Interviewer: The target is acyl carrier protein from Actinomycetota: MSQVDRNVVVDVVRNQLADILEIDPSSINEGHSFADDLGADSIALIELVDCLEQEFSQTLPDFQFDDDDLVNLRTVADAVDYIVRAHG

The starting nanobody is: EVQLVESGGGLVQAGGSLRLSCAASGFTFSDYPMGWYRQAPGKQRVVVASIFSSGKTRYPDSVKGRFTISRDNAKNTVYLQMNSLKPEDTAVYYCAKRTVDDGIFSTHWGQGTQVTVSS

The predicted pose of the binder on its target:
């Protein structure tokens, strides 16, 4: 059973999101909403989901976001918590 | 309606190469990221390459340096160049597009193309 450090997950999510949005990762906080605070559109969110699935499937085989769960991922913390929960 | 049609699979010797194509229609192709996934017998579908609307690409370590995703926006086509193929690359390969409509995510898959790598 894979264990993952939440702080590592935060850093990975921040770095991937910053790359997609072309912003400094230090400007991203866990409480930020993708849409309202970071200005991410539907395409940016699709790209983030694809990046995170690719990254975290290396630590948890077959890791994927359930499409039904994606509607509930509003903030950076929501994505981090989902990934941590999937690894626990 | 979104349509994705994969082609280019086949039987190849270990160490060989194949190029897969995915013809896309029914959406503004250049706006969307595209991905290649594979599904080996008895396993879940997993990502092997992604290409974003910006042209940036991502690969898992298992294929990095061997697989290259590319796109031709004029032809609405995404490609996967597979080099140095290994028997463990044997799988059905799928082209995929994620869609968000009214806050609801869904994934469109092609029919798949079989790649078999013999030792």
């Amino acid at each position: 059973m894979s264990q993952v450090d939440r702080n590592v997950v935060v850093d990975v999510v921040r770095n991937q999101l910053a790359d997609i949005l072309e912003i400094d990762p230090s400007s991203i906080n866990e409480g930020h909403s993708f849409a309202d605070d970071l200005g991410a559109d539907s395409i940016a969110l699709i790209e983030l989901v694809d990046c995170l699935e690719q990254e975290f499937s290396q630590t948890l085989p077959d890791f994927q976001f359930d499409d039904d769960d994606l509607v509930n991922l509003r903030t950076v913390a929501d994505a981090v918590d989902y990934i941590v929960r999937a690894h626990g | 309606e979104v349509q994705l049609v994969e082609s280019g699979g086949g039987l190849v010797q270990a160490g060989g190469s194949l190029r897969l194509s995915c013809a896309a229609s029914g959406f503004t192709f250049s706006d969307y990221p595209m991905g290649w996934y594979r599904q080996a017998p008895g396993k879940q579908r997993v990502v092997v390459a992604s290409i974003f609307s910006s042209g940036k690409t991502r690969y898992p370590d298992s294929v990095k340096g061997r697989f290259t995703i590319s796109r031709d926006n004029a032809k609405n086509t995404v490609y996967l160049q597979m080099n140095s193929l290994k028997p463990e690359d044997t799988a059905v390969y799928y082209c995929a597009k994620r869609t968000v409509d009214d806050g609801i995510f869904s994934t469109h898959w092609g029919q798949g193309t079989q790649v078999t790598v013999s030792s």

Designer: None of these binders has been made or assayed, so every structure and binding effect is a prediction.

Interviewer: Numbering each chain sequentially, what do the binder mutations P33→R and I104→R do?

Designer: They give a far poorer predicted binder. P33 in CDR1 rests against target I43, I46 and E47, while I104 in CDR3 has no consistent partner. The mutant cannot be placed reliably. Arginine may be too bulky at 33, though either mutation could be responsible.

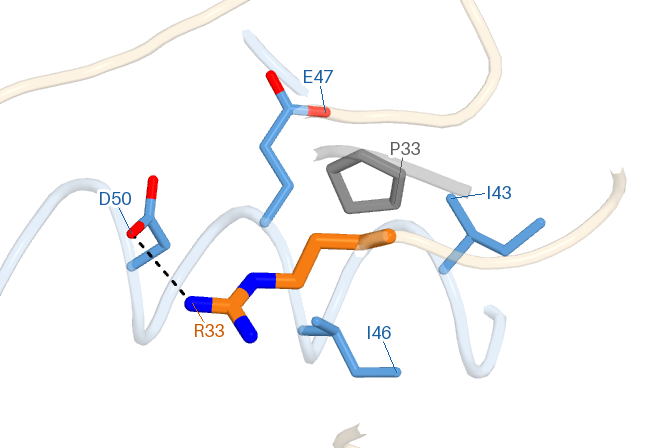
P33→R beside target I43, I46, E47 and D50, with the old side chain gray, the new one orange and the target blue. Dashes in these pictures mark polar contacts in a single prediction; the text goes by what most predictions agree on, which may be fewer bonds.

Interviewer: What about S53→K with R98→F?

Designer: That is predicted to destabilize the complex severely. S53 in CDR2 hydrogen-bonds to target E47, and R98 in CDR3 forms salt bridges with target D50, E53 and D67. The mutant's binding mode is uncertain, but phenylalanine cannot supply that positive charge.

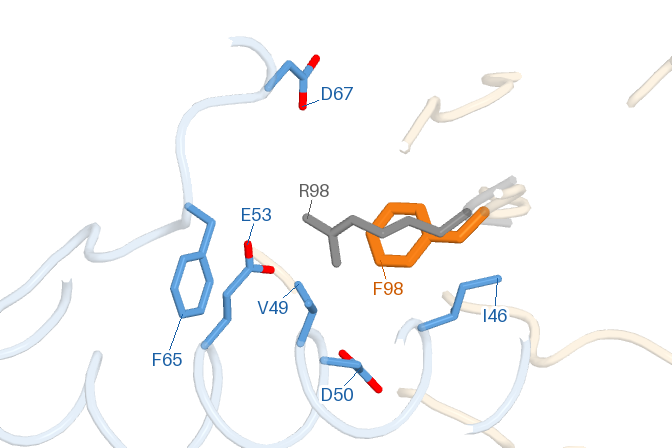
R98→F among target I46, V49, D50, E53, F65 and D67.

Interviewer: And P33→N with F52→L?

Designer: They are expected to hurt badly, leaving no dependable arrangement. F52 in CDR2 lies against target E47 and C51, beside the patch the proline covers, so both mutations may disturb packing along one helix.

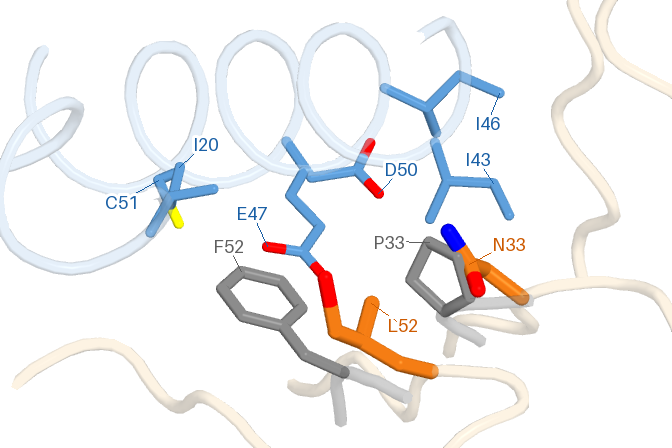
P33→N and F52→L near target I43, I46, E47 and C51.

Interviewer: Suppose P33→A accompanies F52→L instead?

Designer: It too is a much poorer predicted binder than the start, with unresolved contacts. Alanine is small and nonpolar, so asparagine's polarity alone seems unlikely to explain the previous result.

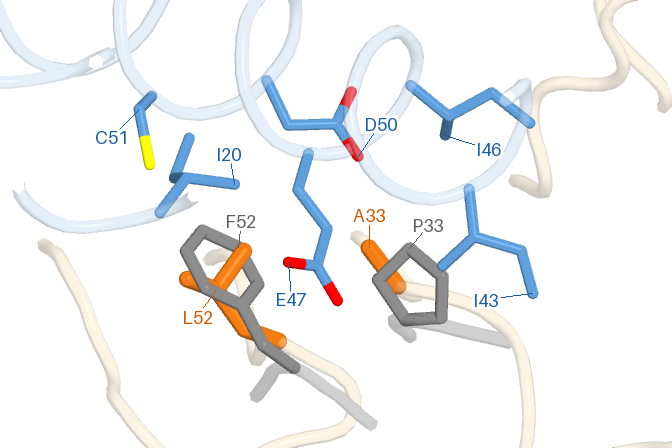
P33→A and F52→L near target I43, I46, E47 and C51.

Interviewer: How do S53→H and V100→I fare?

Designer: They are predicted to stabilize the complex, and this mutant becomes the running best. H53 keeps the hydrogen bonds to target E47 and also touches target I43. In CDR3, I100 retains target S42 and I46 and reaches L45, although binder R98 loses target V49. Covering more hydrophobic surface probably helps, but neither mutation can take sole credit.

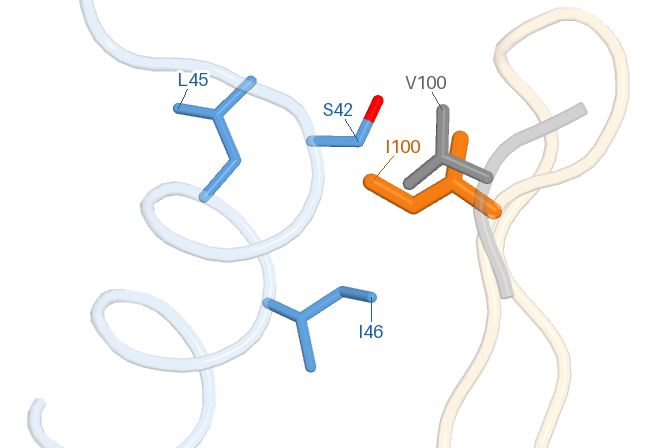
V100→I beside target S42, L45 and I46.

Interviewer: From there, what do F52→A and H53→R do?

Designer: They are expected to hurt. R53 forms salt bridges with target D41 and E47, and binder R58 gains one with target D19. However, F52 covers target E47, D50 and C51, whereas alanine only grazes E47. The new charge pairs apparently cannot make up for the missing ring.

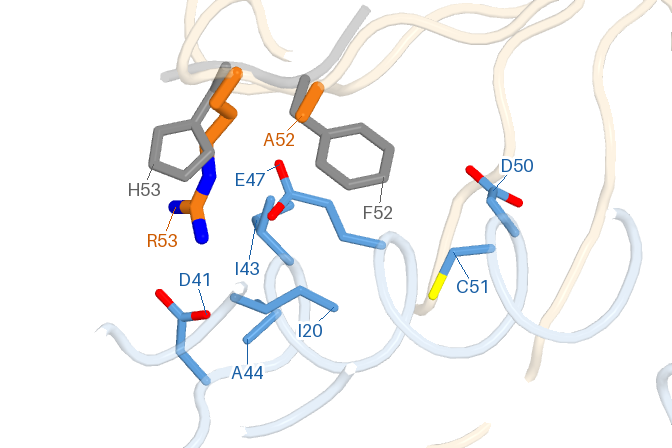
F52→A and H53→R near target D41, I43, E47, D50 and C51.

Interviewer: What about R98→A alone?

Designer: It is predicted to destabilize the complex greatly. In the running best, R98 lies against target I46 and pairs with target E53. With alanine, no convincing complex emerges, suggesting that this acidic area needs arginine's reach, charge or both.

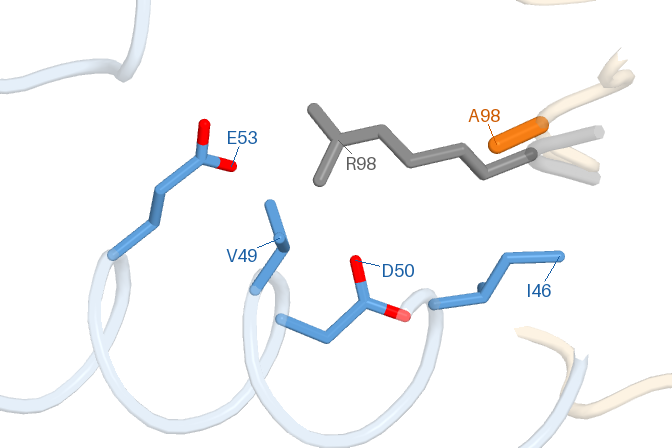
R98→A laid onto the earlier design's pose, beside target I46, V49, D50 and E53.

Interviewer: And T99→V with F105→N?

Designer: That makes a poorer predicted binder. Either residue at 99 only brushes target I46. F105 in CDR3 touches target V49, D67 and L70, while asparagine keeps only D67, hydrogen-bonding to its backbone. Binder I100 also trades target S42 for L70. Lost hydrophobic contact at 105 is a plausible cause.

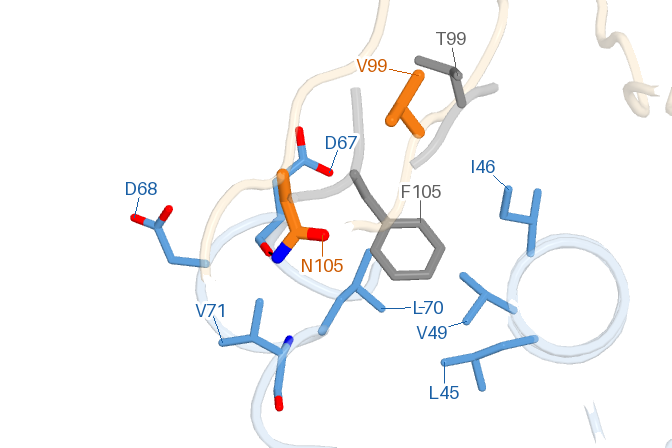
T99→V and F105→N near target I46, V49, D67 and L70.

Interviewer: What does P33→T do by itself?

Designer: It is expected to hurt severely. The snug fit against target I43, I46 and E47 gives way to an uncertain placement. This isolates the proline, whose ring may both fit the helix surface and hold CDR1 in shape.

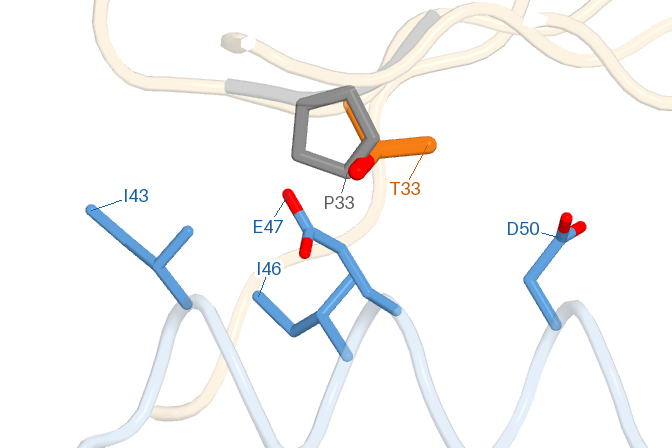
P33→T beside target I43, I46, E47 and D50.

Interviewer: How about P33→N with R58→I?

Designer: The mutant is a far poorer predicted binder, with no reliable orientation. R58 in CDR2 hydrogen-bonds to target Q16 and touches target C51. Isoleucine's side chain cannot form that bond, though losing the proline might suffice to explain the result.

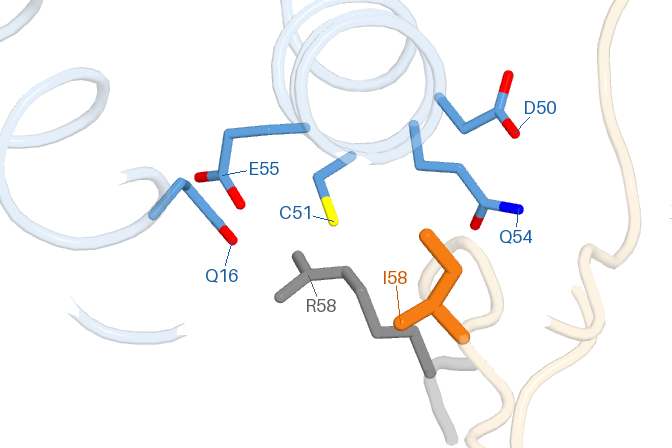
R58→I near target Q16, C51, Q54 and E55.

Interviewer: And P33→N with I100→T?

Designer: They are predicted to destabilize the complex sharply. Both put polar groups where the running best meets target I43, L45 and I46. That seems a poor chemical match, but the new contacts cannot be established.

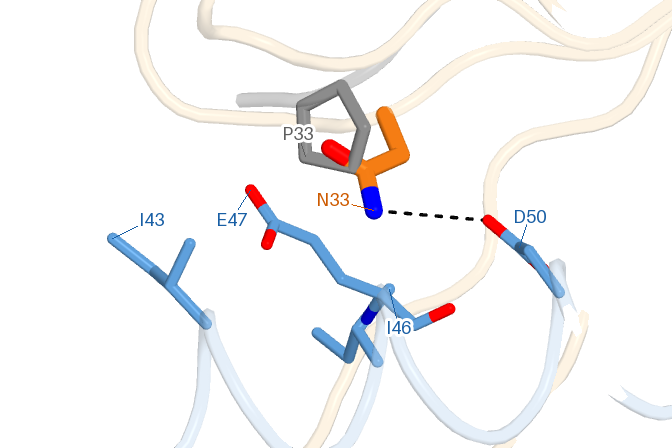
P33→N beside target I43, I46, E47 and D50.

Interviewer: What happens with T99→F?

Designer: It is expected to help, and joins the running best. Threonine and phenylalanine both merely skim target I46 from this CDR3 position, so the contacts do not explain the gain.

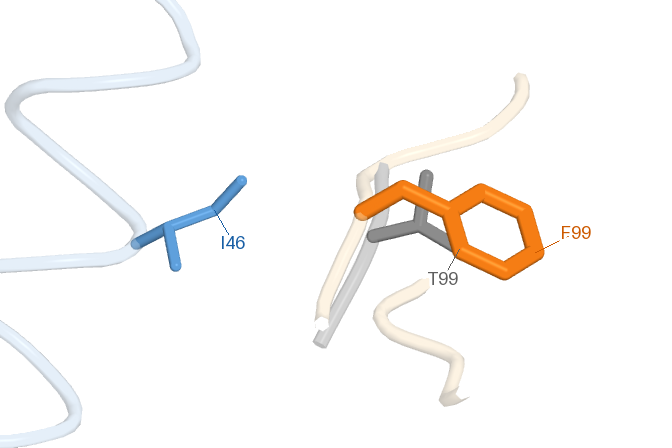
T99→F beside target I46.

Interviewer: Next, H53→S with I100→Y?

Designer: That gives a much poorer predicted binder. Serine hardly reaches target E47, to which histidine hydrogen-bonds. Y100 still meets target S42, L45 and I46. Some contacts appear elsewhere, but binder P33 loses target I43, and binder S50 loses its bond to target D50. Since serine does bond to E47 in the starting design, the bulky tyrosine may be shifting the interface.

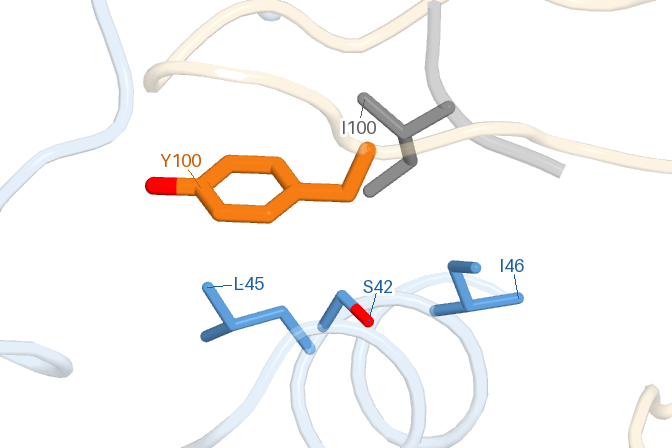
I100→Y beside target S42, L45 and I46.

Interviewer: What of P33→A with I100→L?

Designer: They are expected to hurt greatly. Leucine keeps isoleucine's partners, but A33 makes only glancing contact with target E47 and D50, and binder Y32 loses target I43. Although binder R98 gains target V49 and D50, the weakened CDR1 packing probably matters more.

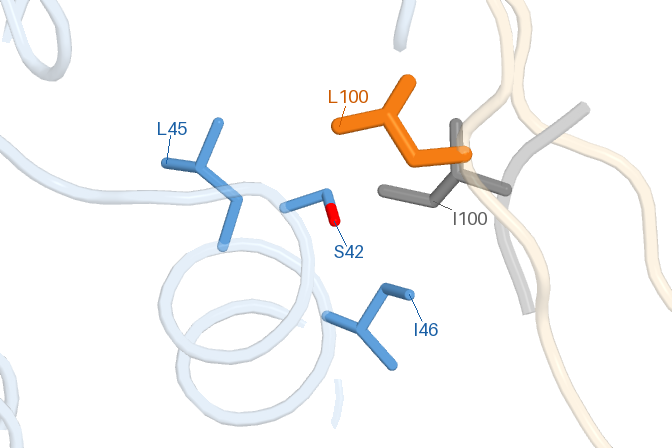
I100→L beside target S42, L45 and I46.

Interviewer: And P33→A with K56→R?

Designer: The pair is predicted to destabilize the complex heavily, and no trustworthy structure results. K56 in CDR2 forms a salt bridge with target D19. Arginine preserves the charge, which makes the lost proline the likelier cause.

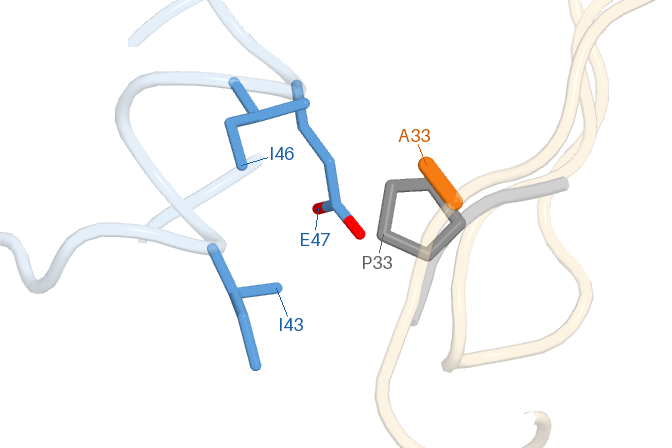
P33→A beside target I43, I46 and E47.

Interviewer: How do F52→Y and F105→L compare with the running best?

Designer: They make a better predicted binder, and both are kept. Y52 stays against target E47 and D50, giving up C51 but adding a hydrogen bond to D50. L105 sheds target L45, I46 and V49, keeps L70, and bonds backbone to backbone with target D67. Binder R58 also gains target Q54, while binder R98 loses target I46. The new hydrogen bonds may outweigh the lost packing, though the two mutations' effects cannot be separated.

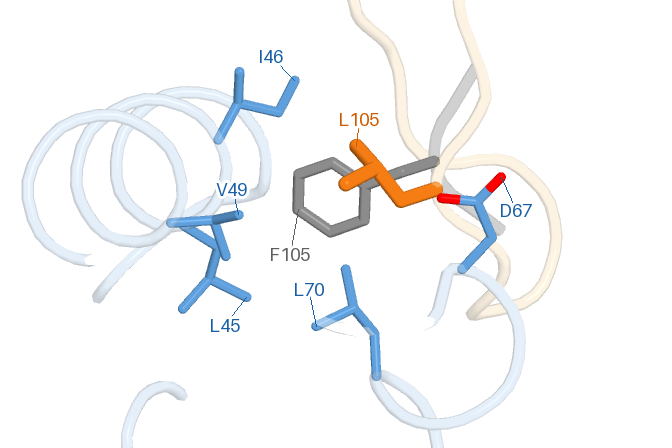
F105→L near target L45, I46, V49, D67 and L70.

Interviewer: What about Y52→L with H53→S?

Designer: They are expected to hurt badly. Serine keeps the hydrogen bonds to target E47, while leucine touches target E47 and C51 but loses D50. Binder P33, S50 and R58 also lose contacts with target I43, D50 and E55, respectively. An aromatic ring at 52 may help seat the surrounding interface.

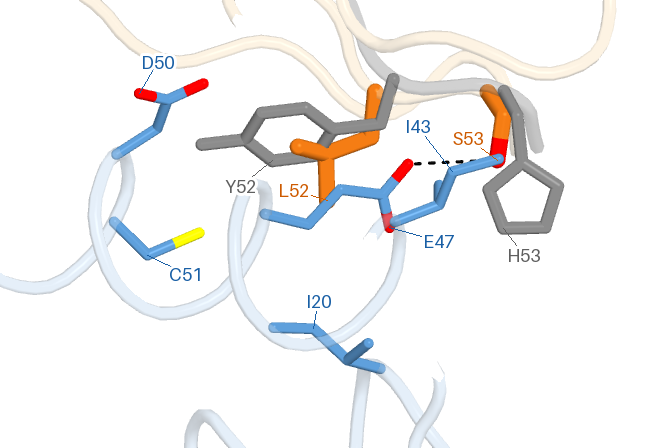
Y52→L and H53→S near target I43, E47, D50 and C51.

Interviewer: Which design is best overall?

Designer: The one carrying F52→Y, S53→H, T99→F, V100→I and F105→L, a far better predicted binder than the start: EVQLVESGGGLVQAGGSLRLSCAASGFTFSDYPMGWYRQAPGKQRVVVASIYHSGKTRYPDSVKGRFTISRDNAKNTVYLQMNSLKPEDTAVYYCAKRFIDDGILSTHWGQGTQVTVSS

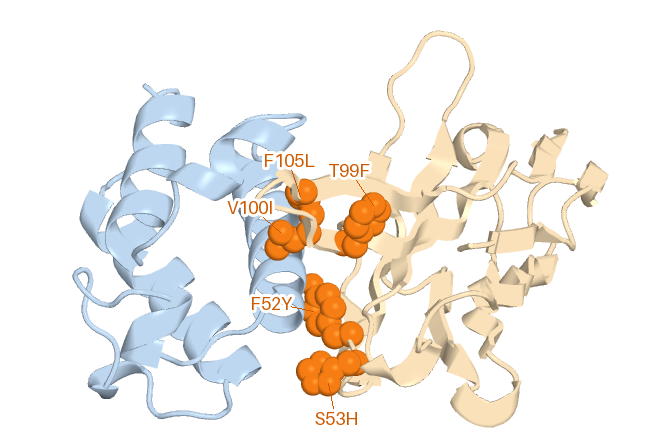
The final complex, with the target pale blue, the binder pale orange and the side chains that differ from the start as orange spheres.

Interviewer: So what does this target want from a binder?

Designer: The predictions favor close packing on its exposed hydrophobic residues, with hydrogen bonds and positive charges for the acids around them. The clearest requirements are binder P33, against target I43, I46 and E47, and binder R98, facing target E53. Binder K56 and R58 add salt bridges to target D19 and E55, though their individual value is not isolated. Phenylalanine is favored over threonine at binder position 99 for reasons that remain unclear.

The paired mutations suggest that the binder also benefits from an aromatic ring at 52, with tyrosine able to bond to target D50, and from histidine at 53, bonding to target E47. They favor nonpolar side chains at 100 and 105, namely isoleucine against target L45 and I46 and leucine against target L70.

The predictions argue most firmly against replacing the binder's P33 or R98. More tentatively, they disfavor removing the ring at 52, putting tyrosine at 100 or making 105 polar.